# Reading side-chain swaps in a minibinder for an SMI1/KNR4 protein

A phenylalanine on a loop marks this site on the target, an SMI1/KNR4 family protein from Kitasatospora. Around it lie polar side chains and a helical stretch bearing tryptophans and glutamates.

Target sequence: MIGSIGRLEELMGDPGRERVEVRWEGAIERFGVQLPSDFREFVERYGRVQYSGDLLVVAPSLGSGVPDGERFDGLHQFNKDVGEMLEEWYGWDPEFGRPYEPFPAKGCLFAWANNTSSDYFCWDTSAGDPDQWPVVVWRFGISEMMRFDGGMADFLAAVLAGEFPDSEELIDRSMGPDMWRSLSP

Starting 70-residue minibinder: MSKKTYAEALAEIKERISEEFGRPFSPNFWNGVAWFAFRRLVADGSDDPDEVQEVVDDVVEEVVEYVRRQ

The predicted pose of the binder on its target:
Amino acid sequence: MIGSIGRLEELMGDPGRERVEVRWEGAIERFGVQLPSDFREFVERYGRVQYSGDLLVVAPSLGSGVPDGERFDGLHQFNKDVGEMLEEWYGWDPEFGRPYEPFPAKGCLFAWANNTSSDYFCWDTSAGDPDQWPVVVWRFGISEMMRFDGGMADFLAAVLAGEFPDSEELIDRSMGPDMWRSLSP
Amino acid sequence: MSKKTYAEALAEIKERISEEFGRPFSPNFWNGVAWFAFRRLVADGSDDPDEVQEVVDDVVEEVVEYVRRQ
């Protein structure tokens, strides 16, 4: 299962910008794994995207002045923070169980977005092929987890189309005037 | 501390910060606030409403002070 950005592109429209090339080997060097192909295509075509002033997709640094060895530092720190929080959350409620491992454990959740409602949008990285990683949403603020059996691009398309549970809470369309925008590097 | 109590405390914290400044904040800002509140409320925390309210008030004050110094 490889998520296509084709449906997501139909919903978002023309990127309105030139494609930015990213040295994705940096992800392997920083994390020990490559990132999914739909995420890589999305970032190179759309850049750093925020939906409705709400859900923000976390990307490697794209600025021309950023050294190549530092481009994944932000995504790494984001995941380090999320992993520490998830570990503490499990300690708080041991009856919840431990359905997913915190970053950086092998097969951990790897976060790629958040929103203003304290939801973390992650991949379950247990499969060896990144293109087989399903999406897991950790709704931290209400202590829930949701699973989507598909990749990031298909997940985002489903939410934008209102075809996933709680779509209007995951991306609150009243938070900003535009469906999406590309943020500056 | 119960999940309901945390969710209610966090909602109050976010409301008071929003009312104080009257402007939007980023997802990273709100997630940081949520984590800061979580650590303060669940670290040996009490279910006593008065003690929870004191922590809520402290968290709001500390976040407001932080924002004002930016």

Every structure and effect on binding here comes from computation, not experiment. Swaps are always in the binder, and each mutant is compared with the parent sequence, the best design so far.

## Met1 to Thr, Asn31 to His, Ala34 to Ile

Met1's backbone hydrogen-bonds to target Trp92, while Asn31 and Ala34 rest on target Tyr120 and Phe140. Are these swaps likely to strengthen binding?

No, they are probably neutral, and the parent sequence stays. His31 hydrogen-bonds to target Asp81 and Tyr120, and Ile34 adds target Ser118, but Thr1 has no steady partner and binder Asn28 loses a hydrogen bond. Gains and losses may cancel.

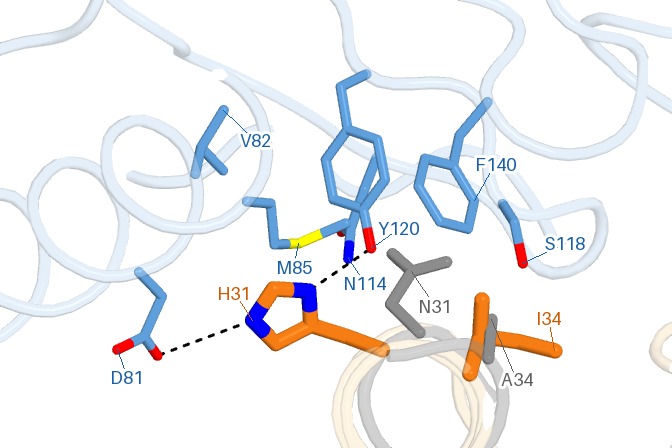
Asn31 to His and Ala34 to Ile, old side chains gray and new orange, with target residues including Asp81, Tyr120 and Phe140 in blue. Only one of the repeated predictions is pictured each time, with dashes for its possible hydrogen bonds; the text goes by what most predictions agree on, which may be fewer bonds.

## Leu10 to Thr, Pro27 to Gly, Ala34 to Phe

Leu10 grazes target Gly141, Pro27 lies against target Asn114, Asn115 and Thr116, and Ala34 meets target Phe140. Does this mutant lose affinity?

No, predicted affinity is preserved, though the swaps are not kept. Gly27 gives up most of proline's packing, perhaps offset by Phe34's wider contact and Thr10's hydrogen bond to the target's Gly141 backbone.

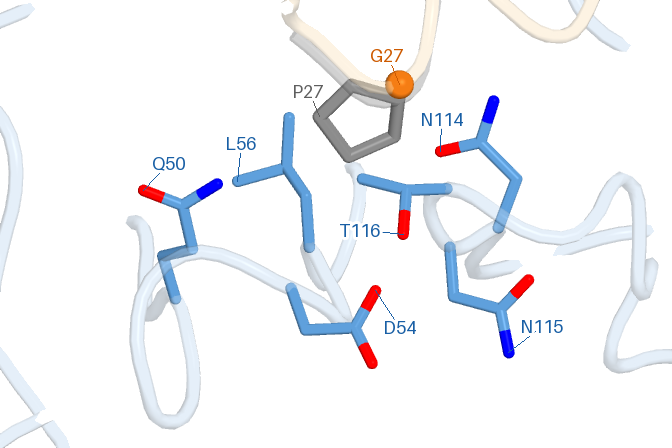
Pro27 to Gly beside target Asn114, Asn115 and Thr116.

## Tyr6 to Trp, Trp35 to Tyr, Phe36 to Tyr

Tyr6, in the first helix, touches target Phe140. In the second, Trp35 touches target Met85 and Phe36 has no steady partner. Which is expected to bind more tightly, mutant or parent sequence?

The mutant, by far, and it becomes the parent sequence. Trp6 spans target Trp92, Phe140 and Gly141 and hydrogen-bonds to Phe140's backbone. Tyr35 adds a hydrogen bond to target Glu88, while Tyr36 stays unengaged. Rings that both pack and donate hydrogen bonds plausibly suit this surface, though no single swap can take the credit.

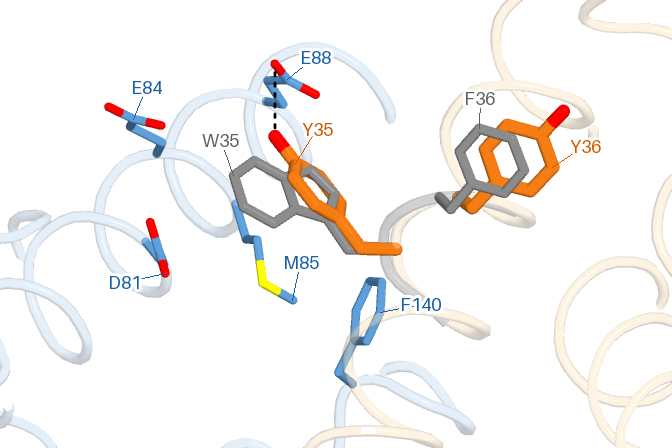
Trp35 to Tyr and Phe36 to Tyr, with target Met85 and Glu88.

## Asn31 to Gly

Asn31, in the second helix, leans on target Tyr120. After this swap, how well does the binder bind?

Much less well, in the prediction. The binder shifts, Gly31's backbone hydrogen-bonds to target Ser118, and binder Lys3 loses its salt bridge to target Asp93. In this sequence, removing the side chain may permit a poorer placement.

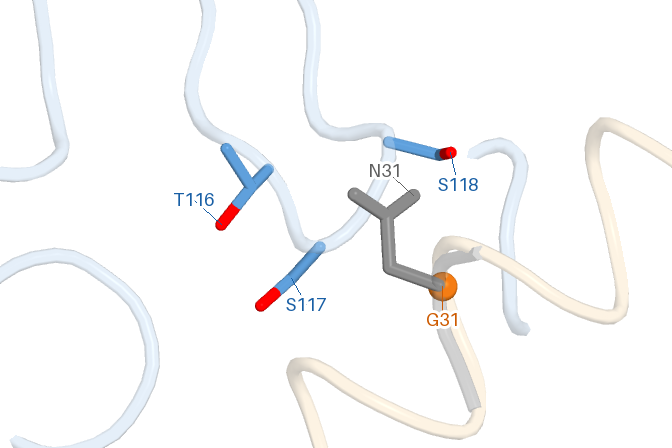
Asn31 to Gly near target Ser118, with the old binder laid onto the new pose.

## Pro27 to Gln

Pro27 sits early in the second helix, against target Asn114, Asn115 and Thr116. Is glutamine likely to make the binder stickier?

No, it is predicted to be less sticky. Gln27 trades target Asn114 for Leu56, and binder Lys14 loses a hydrogen bond to target Ser118. A long side chain may fit poorly here.

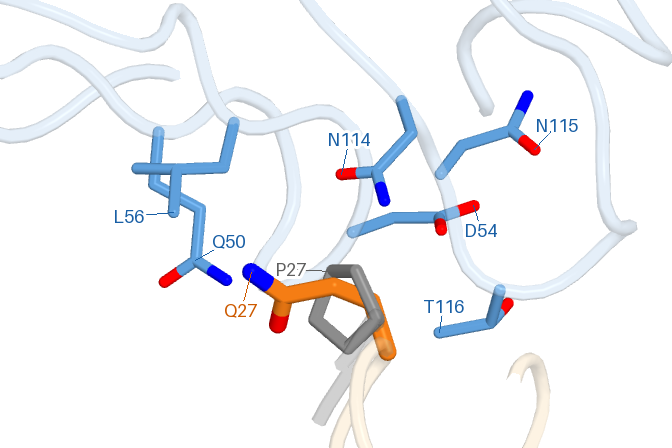
Pro27 to Gln with target Leu56, Asn114 and Thr116.

## Pro27 to Met

Methionine replaces the same proline, bringing a nonpolar chain to that polar stretch. Is this mutant predicted to bind more strongly?

No, it appears to bind more weakly. Met27 keeps proline's partners and adds target Leu56, but the binder loses links to target Asp93, Ser118 and Tyr120. Length, whether polar or greasy, seems to disturb contacts elsewhere.

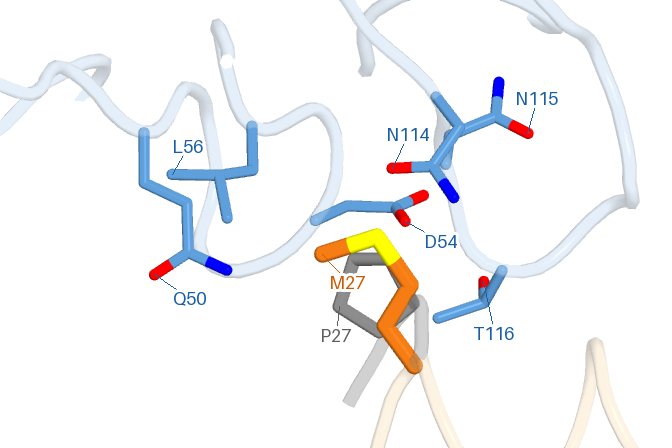
Pro27 to Met with target Leu56, Asn114 and Asn115.

## Asp44 to Ala

Asp44, late in the second helix, makes no lasting target contact. Is alanine likely to strengthen binding?

Yes, the predicted gain is large, and the swap is kept. Ala44 also stays off the target, while binder Lys3 regains target Trp92. The contacts do not explain so large a change.

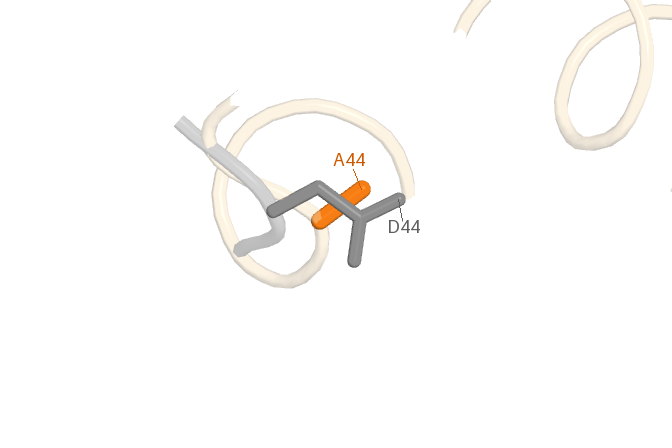
Asp44 to Ala, with no target residue close enough to draw.

## Lys14 to Glu, Pro27 to Leu, Asn28 to Gln

Lys14 hydrogen-bonds to the target's Thr116 backbone and Ser118. Asn28 bonds to target Asn114, where Pro27 also packs. Does this mutant lose affinity?

Yes, much of its predicted affinity is lost. Glu14 and Gln28 find no steady partners, and Leu27 only brushes the target. Glutamate cannot donate lysine's hydrogen bonds, which probably contributes, but the blame cannot be divided.

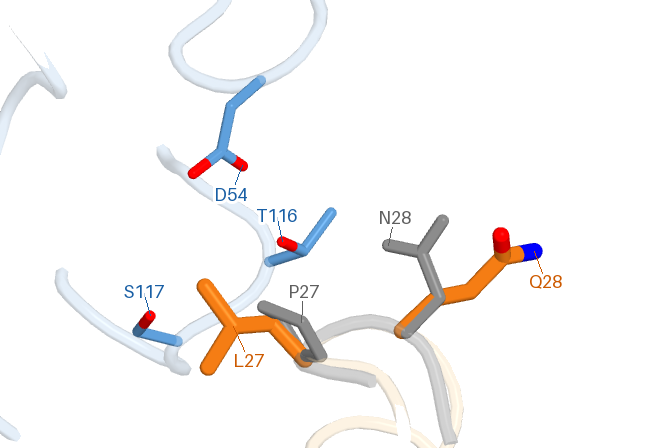
Pro27 to Leu and Asn28 to Gln near target Asp54 and Thr116, with the old binder laid onto the new pose.

## Asn28 to Asp, Asn31 to Gly, Ser46 to Thr

Asn28 hydrogen-bonds to target Asn114, Asn31 packs against and bonds to target Tyr120, and Ser46 sits unengaged in a loop. Which is expected to bind more tightly, mutant or parent sequence?

The mutant, and all three swaps carry forward. Asp28 keeps its bond, Gly31 makes only faint contact, and binder Trp30's backbone gains a hydrogen bond to target Ser118. Glycine may let the helix settle closer. Since it hurts as a lone swap in an earlier parent sequence, its effect seems to depend on context.

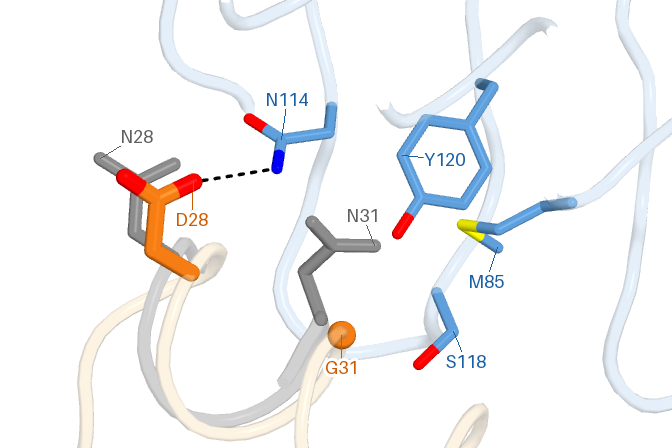
Asn31 to Gly and Asn28 to Asp with target Asn114, Ser118 and Tyr120.

## Phe25 to Met, Ala34 to Phe, Phe38 to Pro

Loop residue Phe25 skims target Thr116, Ala34 meets target Phe140, and Phe38 nestles among target Glu88, Trp89, Trp92 and Phe140. After these swaps, how well does the binder bind?

Far less well, as modelled. The binder shifts, and Pro38 reaches neither target tryptophan. Proline removes an aromatic ring and can kink a helix, making it the likeliest cause, though it is not tested alone.

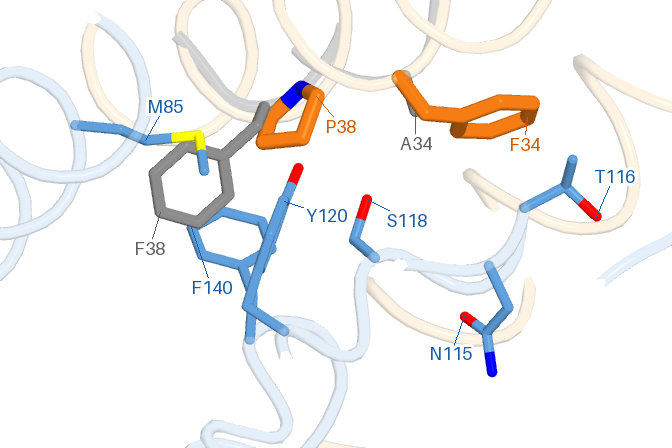
Phe38 to Pro and Ala34 to Phe near target Met85, Tyr120 and Phe140, with the old binder laid onto the new pose.

## Ala7 to Tyr, Asp28 to Asn, Phe38 to Ala

Ala7 touches target Ile142, Asp28 bonds to target Asn114, and Phe38 occupies the target's aromatic cluster. Are these swaps likely to make the binder stickier?

No, it is computed to be less sticky. Ala38 retains only target Phe140, and the binder moves, bringing Tyr7 to target Arg139 and Glu169. Losing the ring may free it to slide.

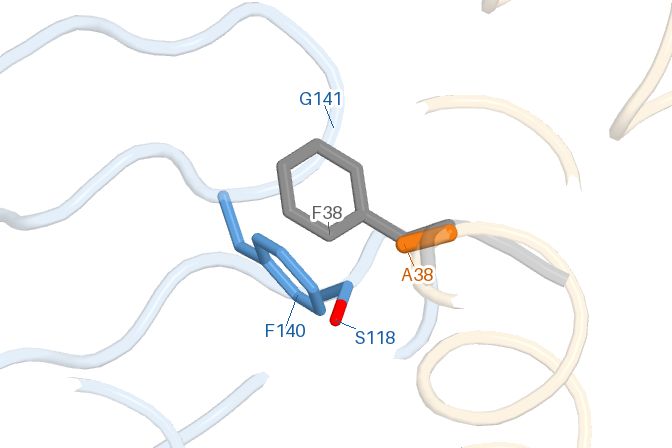
Phe38 to Ala near target Phe140, with the old binder laid onto the new pose.

## Ala7 to Glu, Glu20 to Ser, Tyr35 to Arg

Ala7 meets target Ile142, Glu20 has no steady partner, and Tyr35 engages target Met85 and Glu88. Is this mutant predicted to bind more strongly?

No, it appears comparable and is set aside. Glu7 adds a hydrogen bond to target Ser143, and Arg35 forms salt bridges with target Asp81, Glu84 and Glu88 while still covering Met85. The cost of stripping water from these charges may offset their pairing.

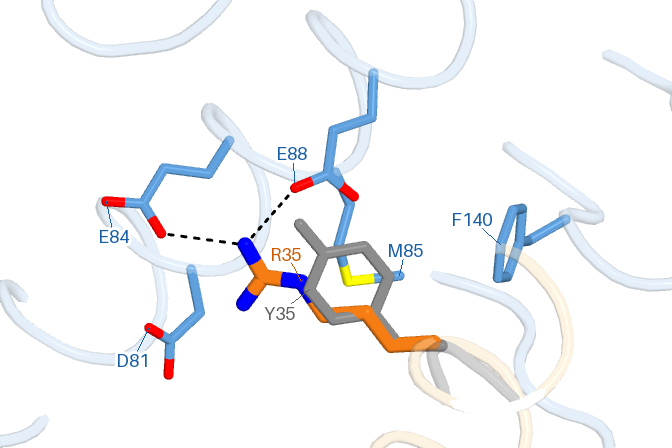
Tyr35 to Arg with target Asp81, Glu84, Met85 and Glu88.

## Tyr35 to Trp, Tyr66 to Trp, Arg69 to Ser

Tyr35 hydrogen-bonds to target Glu88, whereas Tyr66 and Arg69, in the third helix, lie off the interface. Are these swaps likely to strengthen binding?

No, the prediction is neutral, so the parent sequence stands. Trp35 lacks that bond but spreads onto target Glu84 and Phe140, possibly an even trade.

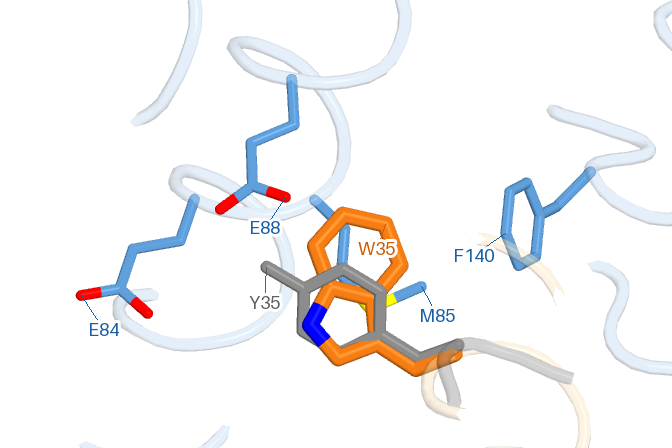
Tyr35 to Trp with target Glu84, Met85, Glu88 and Phe140.

## Tyr35 to Trp, Glu51 to Val, Tyr66 to Trp

Again only Tyr35 engages the target, at Met85 and Glu88. Does this mutant lose affinity?

No, modelled affinity is preserved, and nothing carries forward. Here Trp35 keeps both partners and the hydrogen bond. Position 35 looks tolerant, hinting that Trp6 matters more in the earlier aromatic trio.

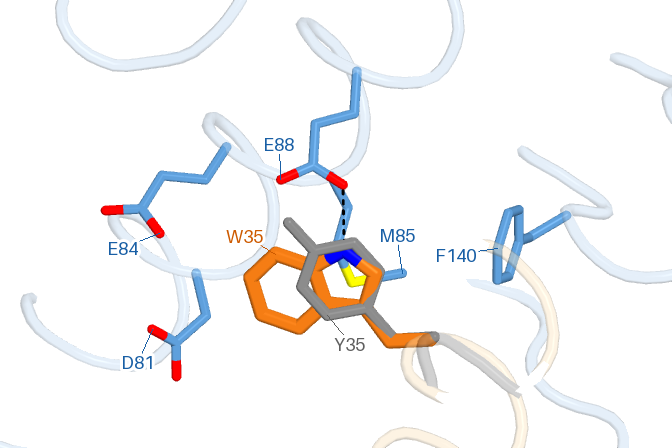
Tyr35 to Trp with target Asp81, Glu84, Met85 and Glu88.

## Met1 to Tyr, Phe38 to Trp, Arg39 to Leu

Met1 holds target Trp92, Phe38 sits in the aromatic cluster, and Arg39 forms a salt bridge with target Glu88. Which is expected to bind more tightly, mutant or parent sequence?

The parent sequence. Tyr1 loses the backbone hydrogen bond and Leu39 the salt bridge. Trp38 keeps phenylalanine's partners, but binder Lys3 and Trp6 leave target Trp92. Crowding, lost polar bonds or both may be responsible.

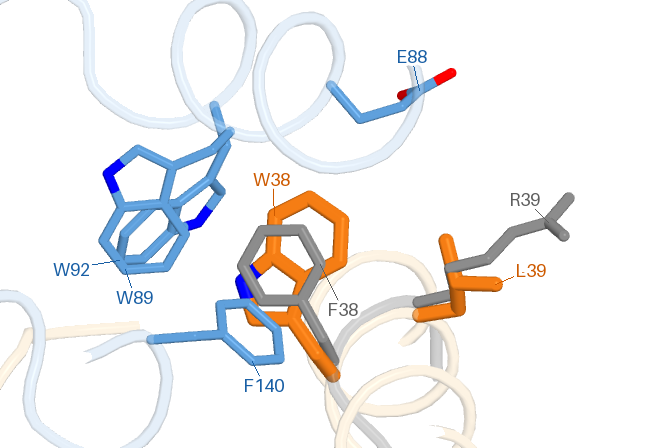
Phe38 to Trp and Arg39 to Leu with target Glu88, Trp89, Trp92 and Phe140.

## What this target wants

The best design carries Tyr6 to Trp, Asn28 to Asp, Asn31 to Gly, Trp35 to Tyr, Phe36 to Tyr, Asp44 to Ala and Ser46 to Thr. It is predicted to bind far better than the start, through a confidently modelled interface.

Final sequence: MSKKTWAEALAEIKERISEEFGRPFSPDFWGGVAYYAFRRLVAAGTDDPDEVQEVVDDVVEEVVEYVRRQ

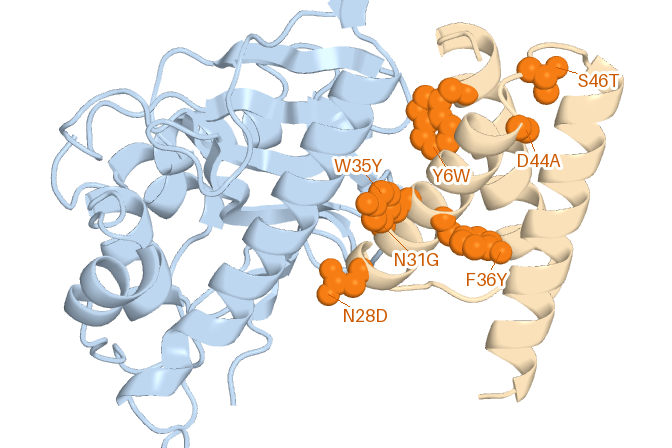
The final complex, target pale blue and binder pale orange, with side chains that differ from the start as orange spheres.

The predictions favor binder Trp6 and Phe38 against target Trp89, Trp92 and Phe140, flanked by binder Lys3 and Arg39 pairing with target Asp93 and Glu88. Along target Asn114 to Ser118, they favor a binder with a hydrogen-bond donor at 14, compact proline at 27 and a short polar side chain at 28. Position 35 accepts tyrosine, tryptophan or arginine over target Met85. Alanine at 44 helps without steady contact, while glycine at 31 depends on context.

They disfavor long side chains at 27 and, on evidence from combined swaps, replacing Phe38 or removing the positive charges at 14 and 39.